# Designing a minibinder against a DUF222 domain-containing protein

Our target was a DUF222 domain-containing protein from Acidimicrobiales.

Target sequence: MIVLPTTSQLLRDVRNELAHTVAPEVHGAVARVALEQIDIILEQCAVRSADEIAWMAEEISEMLAYADDVAAATGDEATAAALVAARSNAAGTLHLDDMAHDYTLTSEALSCALEACMADPDQSELLRRGVEILRLRRAERETVVRANWRLVGRG

Starting binder: NHNEEMIKRIVQVKYKGKNYEIPVIYPKSYGYTRADVYPNAIYLLKEKLGLKDTKDVSEVRIIG

In silico complex, binder last:
């Protein structure tokens, strides 16, 4: 059983060691940019290791409720099928891989719901709600990992 | 080592009534679904335009 230090604490300790012991000894421009990117990623990992299970569980609930409303309002068959799949195949545990599996299935229902709303001009309010879910999911939490971070400053 | 296969998606993001085409580039190994691509596109638009928030984003659509 791992109780202390948490993974989040260890990641912050590694950040501090890199900043205070390693970075002063690194002088090449490419290497210094790489260290800056690693530092950003480590802080984001520290935040996510503390919170991501809770965020995924919360977001699963919100995505299911939204997709349910869209299926009811539009009758969209893809959305209804994705909802059945997400509920029927949920692993339902707090293990990260199981939570990520459940999150992925639920995210498919959200995606189908959004596309149904974009195809139906009478559903502008439901589309606005769905875009808000997307905004709050990653972009507004300020924990977005830039997907190409390893390429920054390298060409 | 930077030999990972990269995937590029083009997301049309509507902000204040205007459509922007935002490239989202990510390693295949990340296993992104559509639901991962959309928030990344919104975030990149926020950075591109220097926005304080993304409240006026009204649509997202993968187009490529």
């Amino acid at each position: 059983m791992i109780v202390l230090p948490t993974t989040s604490q260890l990641l912050r300790d590694v950040r501090n060691e890199l900043a205070h012991t390693v970075a002063p000894e690194v002088h090449g421009a490419v290497a210094r940019v790489a260290l800056e990117q690693i530092d950003i990623i480590l802080e984001q990992c520290a935040v996510r290791s503390a919170d991501e299970i809770a965020w995924m569980a919360e977001e699963i609930s919100e995505m299911l409720a939204y997709a349910d409303d869209v299926a009811a309002a539009t009758g969209d068959e893809a959305t209804a099928a994705a909802l059945v799949a997400a509920r029927s195949n949920a692993a339902g545990t707090l293990h990260l891989d199981d939570m990520a599996h459940d999150y992925t299935l639920t995210s498919e229902a959200l995606s189908c719901a959004l596309e149904a709303c974009m195809a139906d001009p009478d559903q502008s309010e439901l589309l606005r709600r769905g875009v808000e879910i997307l905004r709050l999911r990653r972009a507004e939490r300020e924990t977005v990992v830039r997907a190409n971070w390893r390429l920054v400053g390298r060409g | 080592n930077h030999n990972e296969e990269m995937i590029k998606r083009i997301v049309q993001v509507k902000y204040k009534g205007k459509n922007y085409e935002i490239p989202v580039i990510y390693p295949k190994s990340y296993g992104y679904t559509r639901a991962d691509v959309y928030p990344n596109a919104i975030y990149l638009l926020k950075e591109k335009l220097g926005l304080k928030d993304t409240k006026d984003v009204s649509e997202v659509r993968i187009i490529g």

Every structure and binding outcome here was a computed prediction, untested by experiment.

## Round 1: Asp36Gln

The Asp36Gln variant's predicted binding outperformed the starting design, so it became our template, the best design so far. In the binder's helix, Asp36 had formed a salt bridge with the target's Arg138. The neutral glutamine rested against the target's Ser107 instead, and the binder's Thr33 gained a hydrogen bond to that serine. Those contacts may have outweighed the lost charge pair.

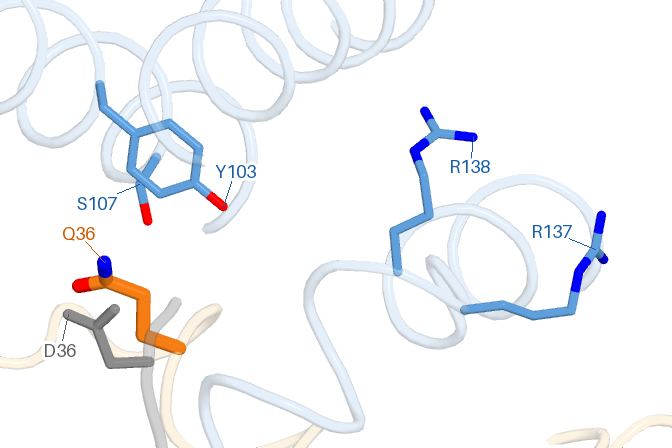
Asp36Gln with target Ser107 and Arg138, showing the old side chain in gray, the new one in orange and target residues in blue. Here and below, any dashes link polar atoms that lie close in one sampled model; the description keeps to bonds found in a majority of the models.

## Round 2: Glu4Leu

Glu4Leu was predicted to bind about as tightly as the template, which we kept. This loop glutamate had paired with the target's Arg150, while leucine found no lasting partner. Apparently that salt bridge contributed little.

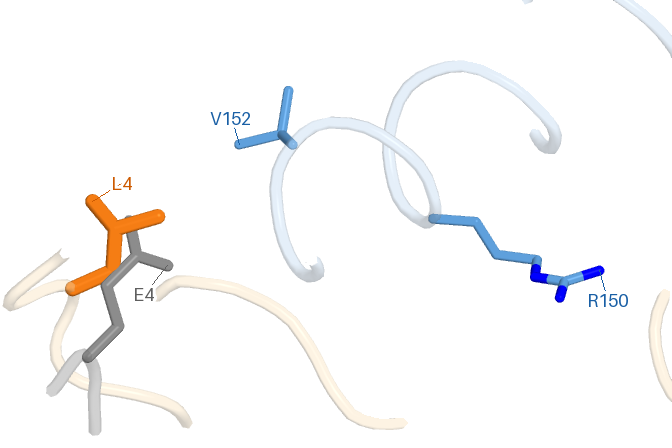
Glu4Leu with target Arg150 and Val152.

## Round 3: Tyr38Phe

Given Tyr38Phe, the variant was expected to fall short of the template. From the binder's helix, tyrosine had lain against the target's Leu114, Met118 and Leu134. Phenylalanine kept the leucines but lost the methionine, and neighboring contacts slipped too. The polar tip may have helped seat this side chain.

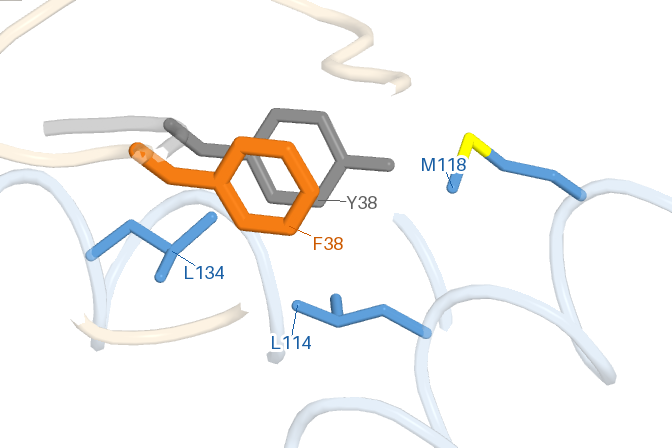
Tyr38Phe with target Leu114, Met118 and Leu134.

## Round 4: Arg61Pro

With Arg61Pro, modelled binding deteriorated sharply relative to the template. Arg61, in the binder's third strand, had only grazed the target's Met118, and the variant could not be placed reliably on the target. Proline restricts the backbone and lacks an amide hydrogen, so it may have disrupted the strand.

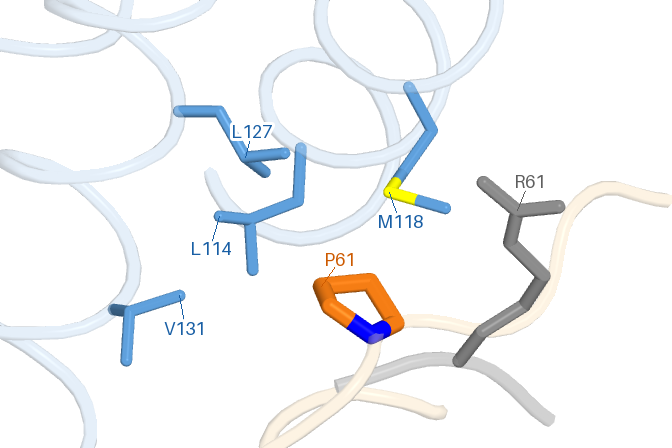
Arg61Pro with target Leu114, Met118, Leu127 and Val131.

## Round 5: Tyr43Leu

After Tyr43Leu, predicted affinity was about the same, and the template stayed. Both side chains reached from the binder's helix to the target's Val144, although the binder's Tyr38 lost touch with the target's Met118. A smaller hydrophobic group seemed sufficient at position 43.

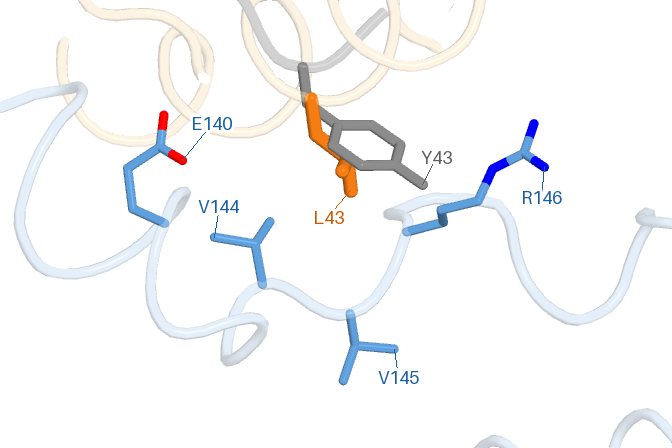
Tyr43Leu with target Val144 and Arg146.

## Round 6: Tyr30Trp/Tyr38Gln

The Tyr30Trp/Tyr38Gln variant's computed binding paralleled the template's, and neither mutation was kept. In a binder loop, tryptophan retained the target's Ala147 and also reached its Trp149. Gln38 held only Leu134 of the target's hydrophobic patch, while the binder's Val60 and Arg61 moved against that patch. Gains may have offset losses, but we could not separate the mutations.

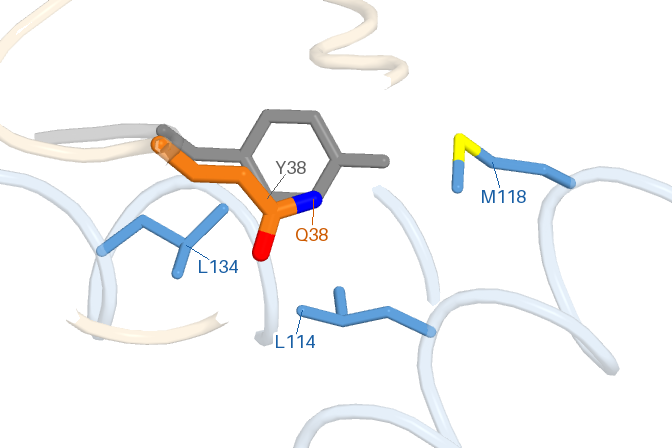
Tyr38Gln with target Leu114, Met118 and Leu134.

## Round 7: Ala35Lys

Ala35Lys was predicted to bind far less tightly than the template. This helical alanine had nestled against the target's Leu110 and Ser111, its backbone hydrogen-bonded to the serine. With lysine, no dependable complex emerged. There was probably no room for a long, charged side chain.

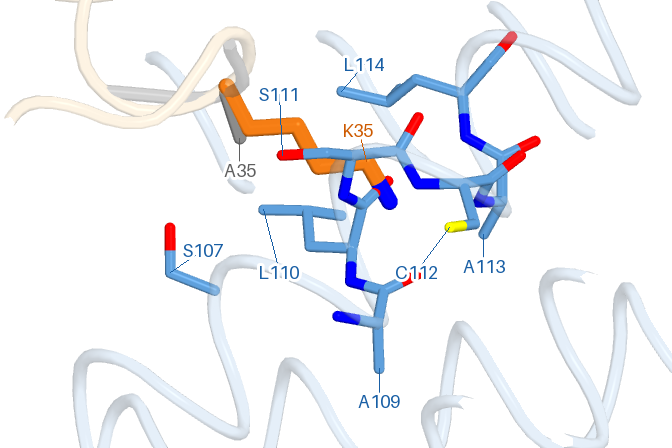
Ala35Lys laid onto the earlier design's pose, with target Ser107, Leu110, Ser111 and Leu114.

## Round 8: Glu4Phe

Given Glu4Phe, the variant was expected to roughly equal the template, which remained in place. Like leucine, phenylalanine gave up the salt bridge to the target's Arg150 and settled nowhere else on the target. Again, this loop position looked tolerant.

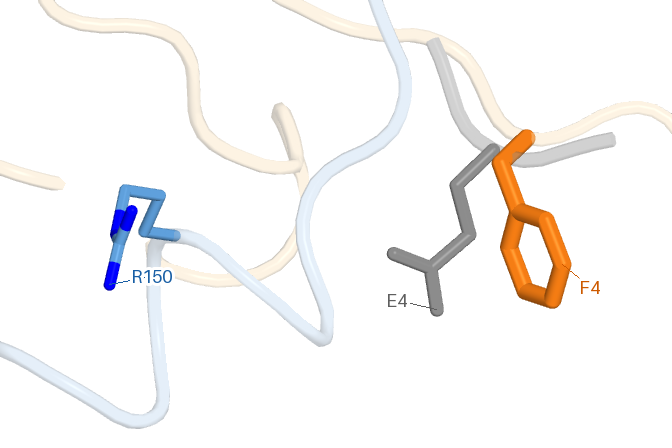
Glu4Phe with target Arg150.

## Round 9: Glu59Asp

With Glu59Asp, predicted binding improved, and this variant became the template. Either acid, in the binder's third strand, merely brushed the target's Leu127 and Val131. The visible change was at the binder's Arg61, which now leaned on the target's Met118 and hydrogen-bonded to its backbone. The shorter acid may have helped indirectly, by letting the strand settle.

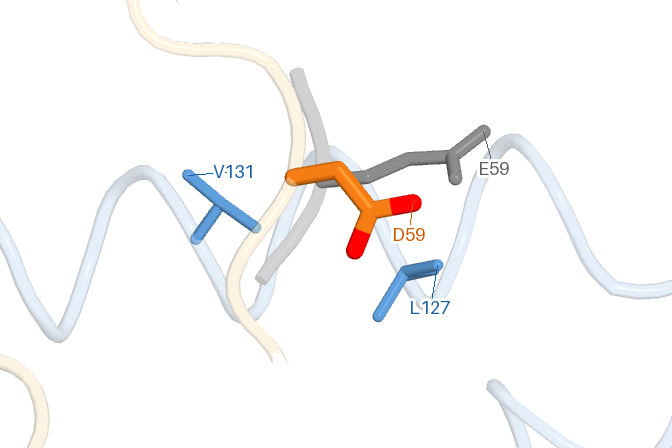
Glu59Asp with target Leu127 and Val131.

## Round 10: Pro39Asp

After Pro39Asp, computed affinity was lower than the template's. The helical proline had sat against the target's Leu134 and Arg138. Aspartate kept Leu134 and formed salt bridges with the target's Arg135 and Arg146, but the binder moved. Its Gln36, Tyr38 and Thr54 all lost contacts, so the new charge pairs may have come at the expense of overall fit.

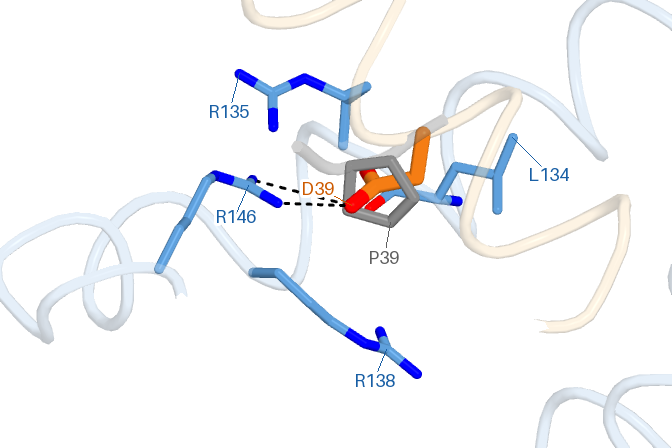
Pro39Asp with target Leu134, Arg135, Arg138 and Arg146.

## Round 11: Gln36Asp

The Gln36Asp variant's modelled binding underperformed the template. Restoring aspartate traded the contact with the target's Ser107 for the salt bridge to its Arg138, and the binder's Arg61 lost its hydrogen bond to the target's Met118. As in round 1, glutamine was favored in this setting.

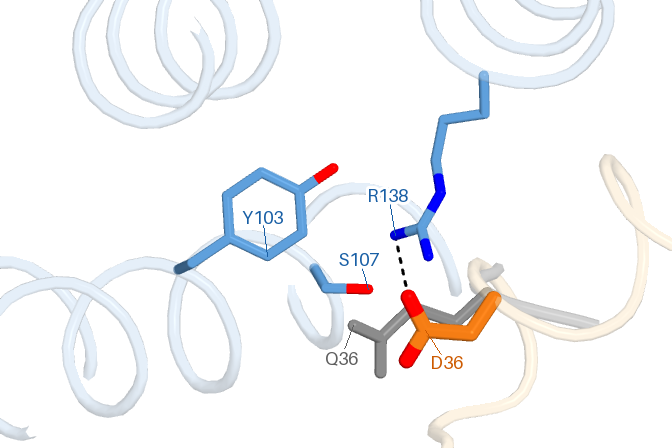
Gln36Asp with target Ser107 and Arg138.

## Round 12: Tyr15His/Gln36Asp

Tyr15His/Gln36Asp was predicted to bind less tightly than the template. Position 15, in the binder's first strand, had no persistent target contact with either residue. Asp36 again left the target's Ser107 for its Arg138. That mutation had already hurt alone, so histidine evidently offered no rescue.

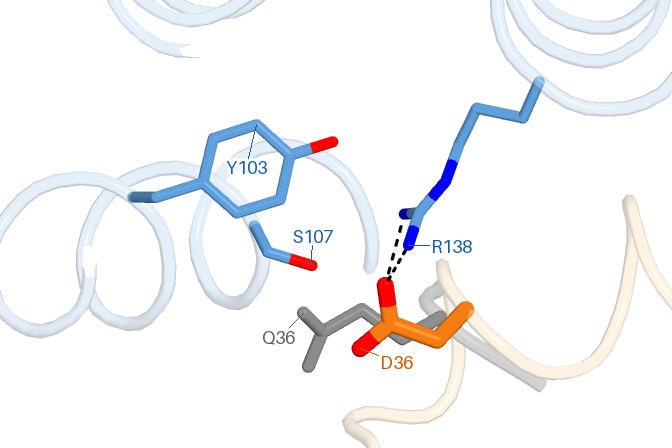
Gln36Asp with target Tyr103, Ser107 and Arg138.

## Round 13: Gln36Asp/Pro39Asp

Given Gln36Asp/Pro39Asp, the variant was expected to surpass the template, and we carried both mutations forward. Remember that each had been unfavorable alone. Together, about a helical turn apart, both aspartates formed salt bridges with the target's Arg137 and Arg138, and Asp39 retained proline's contacts with Leu134 and Arg138.

The binder's Asn40 and Tyr43 also closed against that same Arg138, while its Tyr38 let go of the target's Leu114 and hydrogen-bonded to Glu115. The paired acids seemed to anchor the helix at these adjacent arginines, whereas Asp39 alone had reached for different ones.

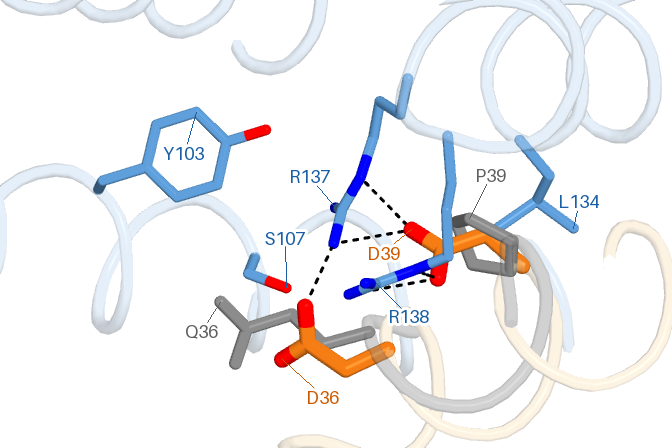
Gln36Asp/Pro39Asp with target Leu134, Arg137 and Arg138.

## Round 14: Arg34Gln

With Arg34Gln, computed binding deteriorated relative to the new template. This helical arginine had formed salt bridges with the target's Glu108 and Glu115 and lain along its Ser111. Glutamine, shorter and uncharged, only skimmed Ser111 and Glu115. That acidic patch appeared to need a long, positive partner.

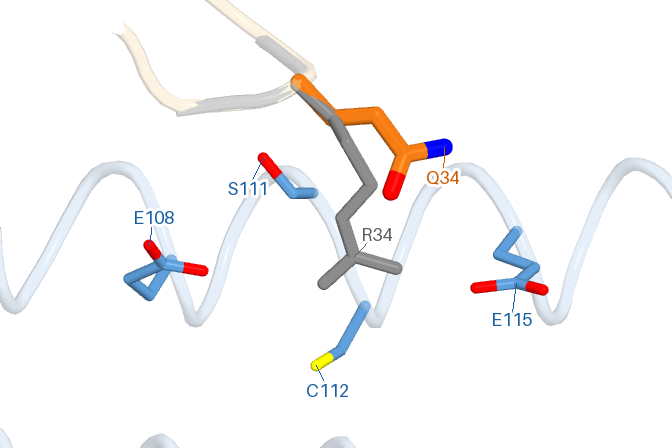
Arg34Gln with target Glu108, Ser111 and Glu115.

## Round 15: Asp39Glu/Arg61Glu

After Asp39Glu/Arg61Glu, predicted affinity was lower than the template's. Glu39 kept the salt bridges to the target's Arg137 and Arg138 and reached its Arg141, but left Leu134. Meanwhile, the binder's Asp36 lost its bridge to the target's Arg138, and Glu61 gave up arginine's hold on the target's Met118. Either mutation could have been responsible.

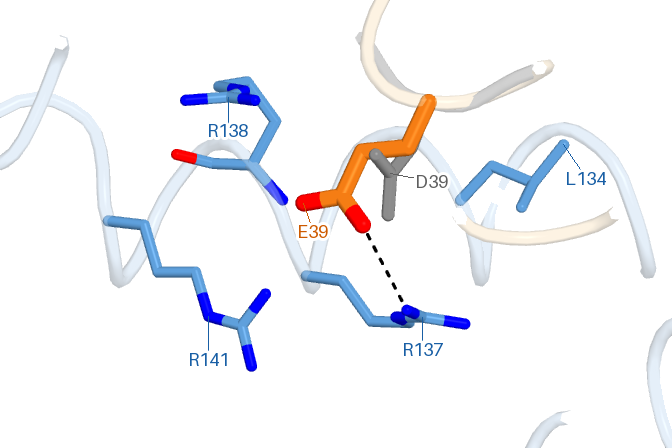
Asp39Glu with target Leu134, Arg137, Arg138 and Arg141.

## Round 16: Tyr43Leu/Asp59Glu

The Tyr43Leu/Asp59Glu variant's predicted binding paralleled the template's, so we kept the template. Leu43 retained the target's Arg138, Ala139 and Val144, losing Arg146. Glu59 remained at the edge of the interface, and the binder's Arg61 released the target's Met118, reversing the contact change of round 9. The contacts did not explain why this cost so little, which suggested that Asp59's advantage depended on context.

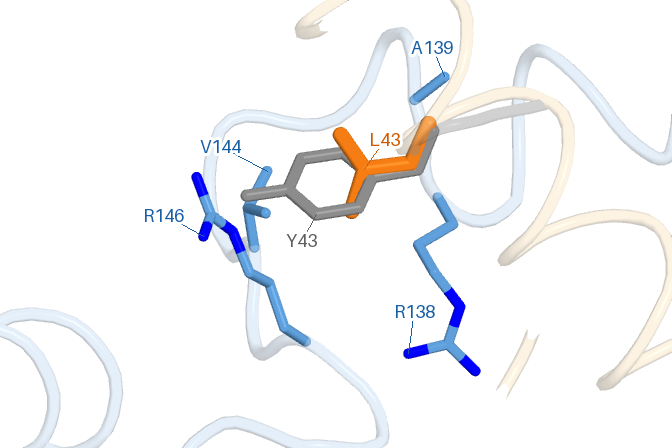
Tyr43Leu with target Arg138, Ala139, Val144 and Arg146.

## Round 17: His2Ser/Asn40Asp

His2Ser/Asn40Asp was predicted to bind less tightly than the template. Neither residue at loop position 2 held on to the target. In the helix, Asp40 turned asparagine's contact with the target's Arg138 into a salt bridge, but the binder's Tyr30 and Tyr32 lost the target's Ala147, and its Glu4 lost Arg150. Another acid may have overloaded the site, though neither mutation was tried alone.

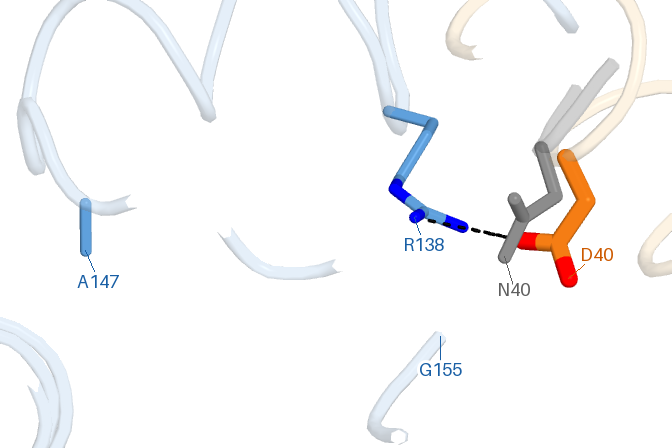
Asn40Asp with target Arg138 and Ala147.

## What this target wants from a binder

The best design overall came from round 13, with a confidently modelled interface and predicted binding far better than the start's. Position 36 had returned to aspartate, leaving Pro39Asp/Glu59Asp as the net change.

Final binder: NHNEEMIKRIVQVKYKGKNYEIPVIYPKSYGYTRADVYDNAIYLLKEKLGLKDTKDVSDVRIIG

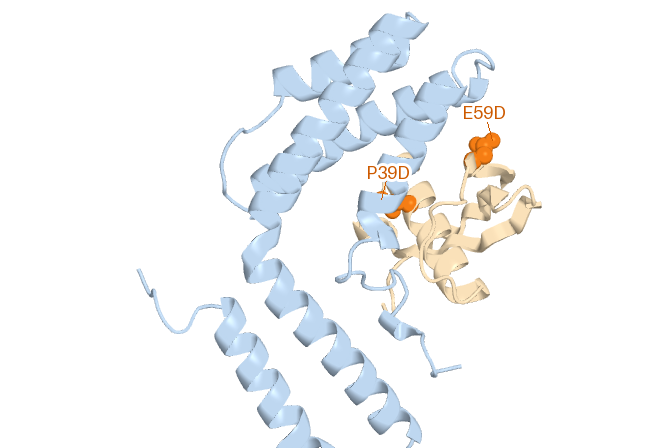
The final complex, with the target in pale blue, the binder in pale orange and side chains that differ from the start as orange spheres.

The predictions favored a binder helix matched to two oppositely charged patches. Binder position 34 wanted arginine facing the target's Glu108 and Glu115, while positions 36 and 39 wanted aspartates together, facing its Arg137 and Arg138. With proline at 39, glutamine was the better choice at 36.

Between those patches, the models preferred small alanine at binder position 35, against the target's Leu110 and Ser111. They also preferred tyrosine over phenylalanine at 38, where the final ring met the target's Met118 and Leu134 and the side chain hydrogen-bonded to its Glu115. Position 43 accepted tyrosine or leucine, and position 4 tolerated losing its charge. In the third strand, Asp59 with Arg61 was favored, though the benefit varied with the background. The binder's Ile42 and Thr54 also engaged the target's Arg135, but were never varied.

The predictions argued against lysine at binder position 35 and proline at 61 most strongly, and also against neutral glutamine at 34. Above all, they discouraged adding salt bridges for their own sake: new charge pairs were favored when the surrounding fit largely survived.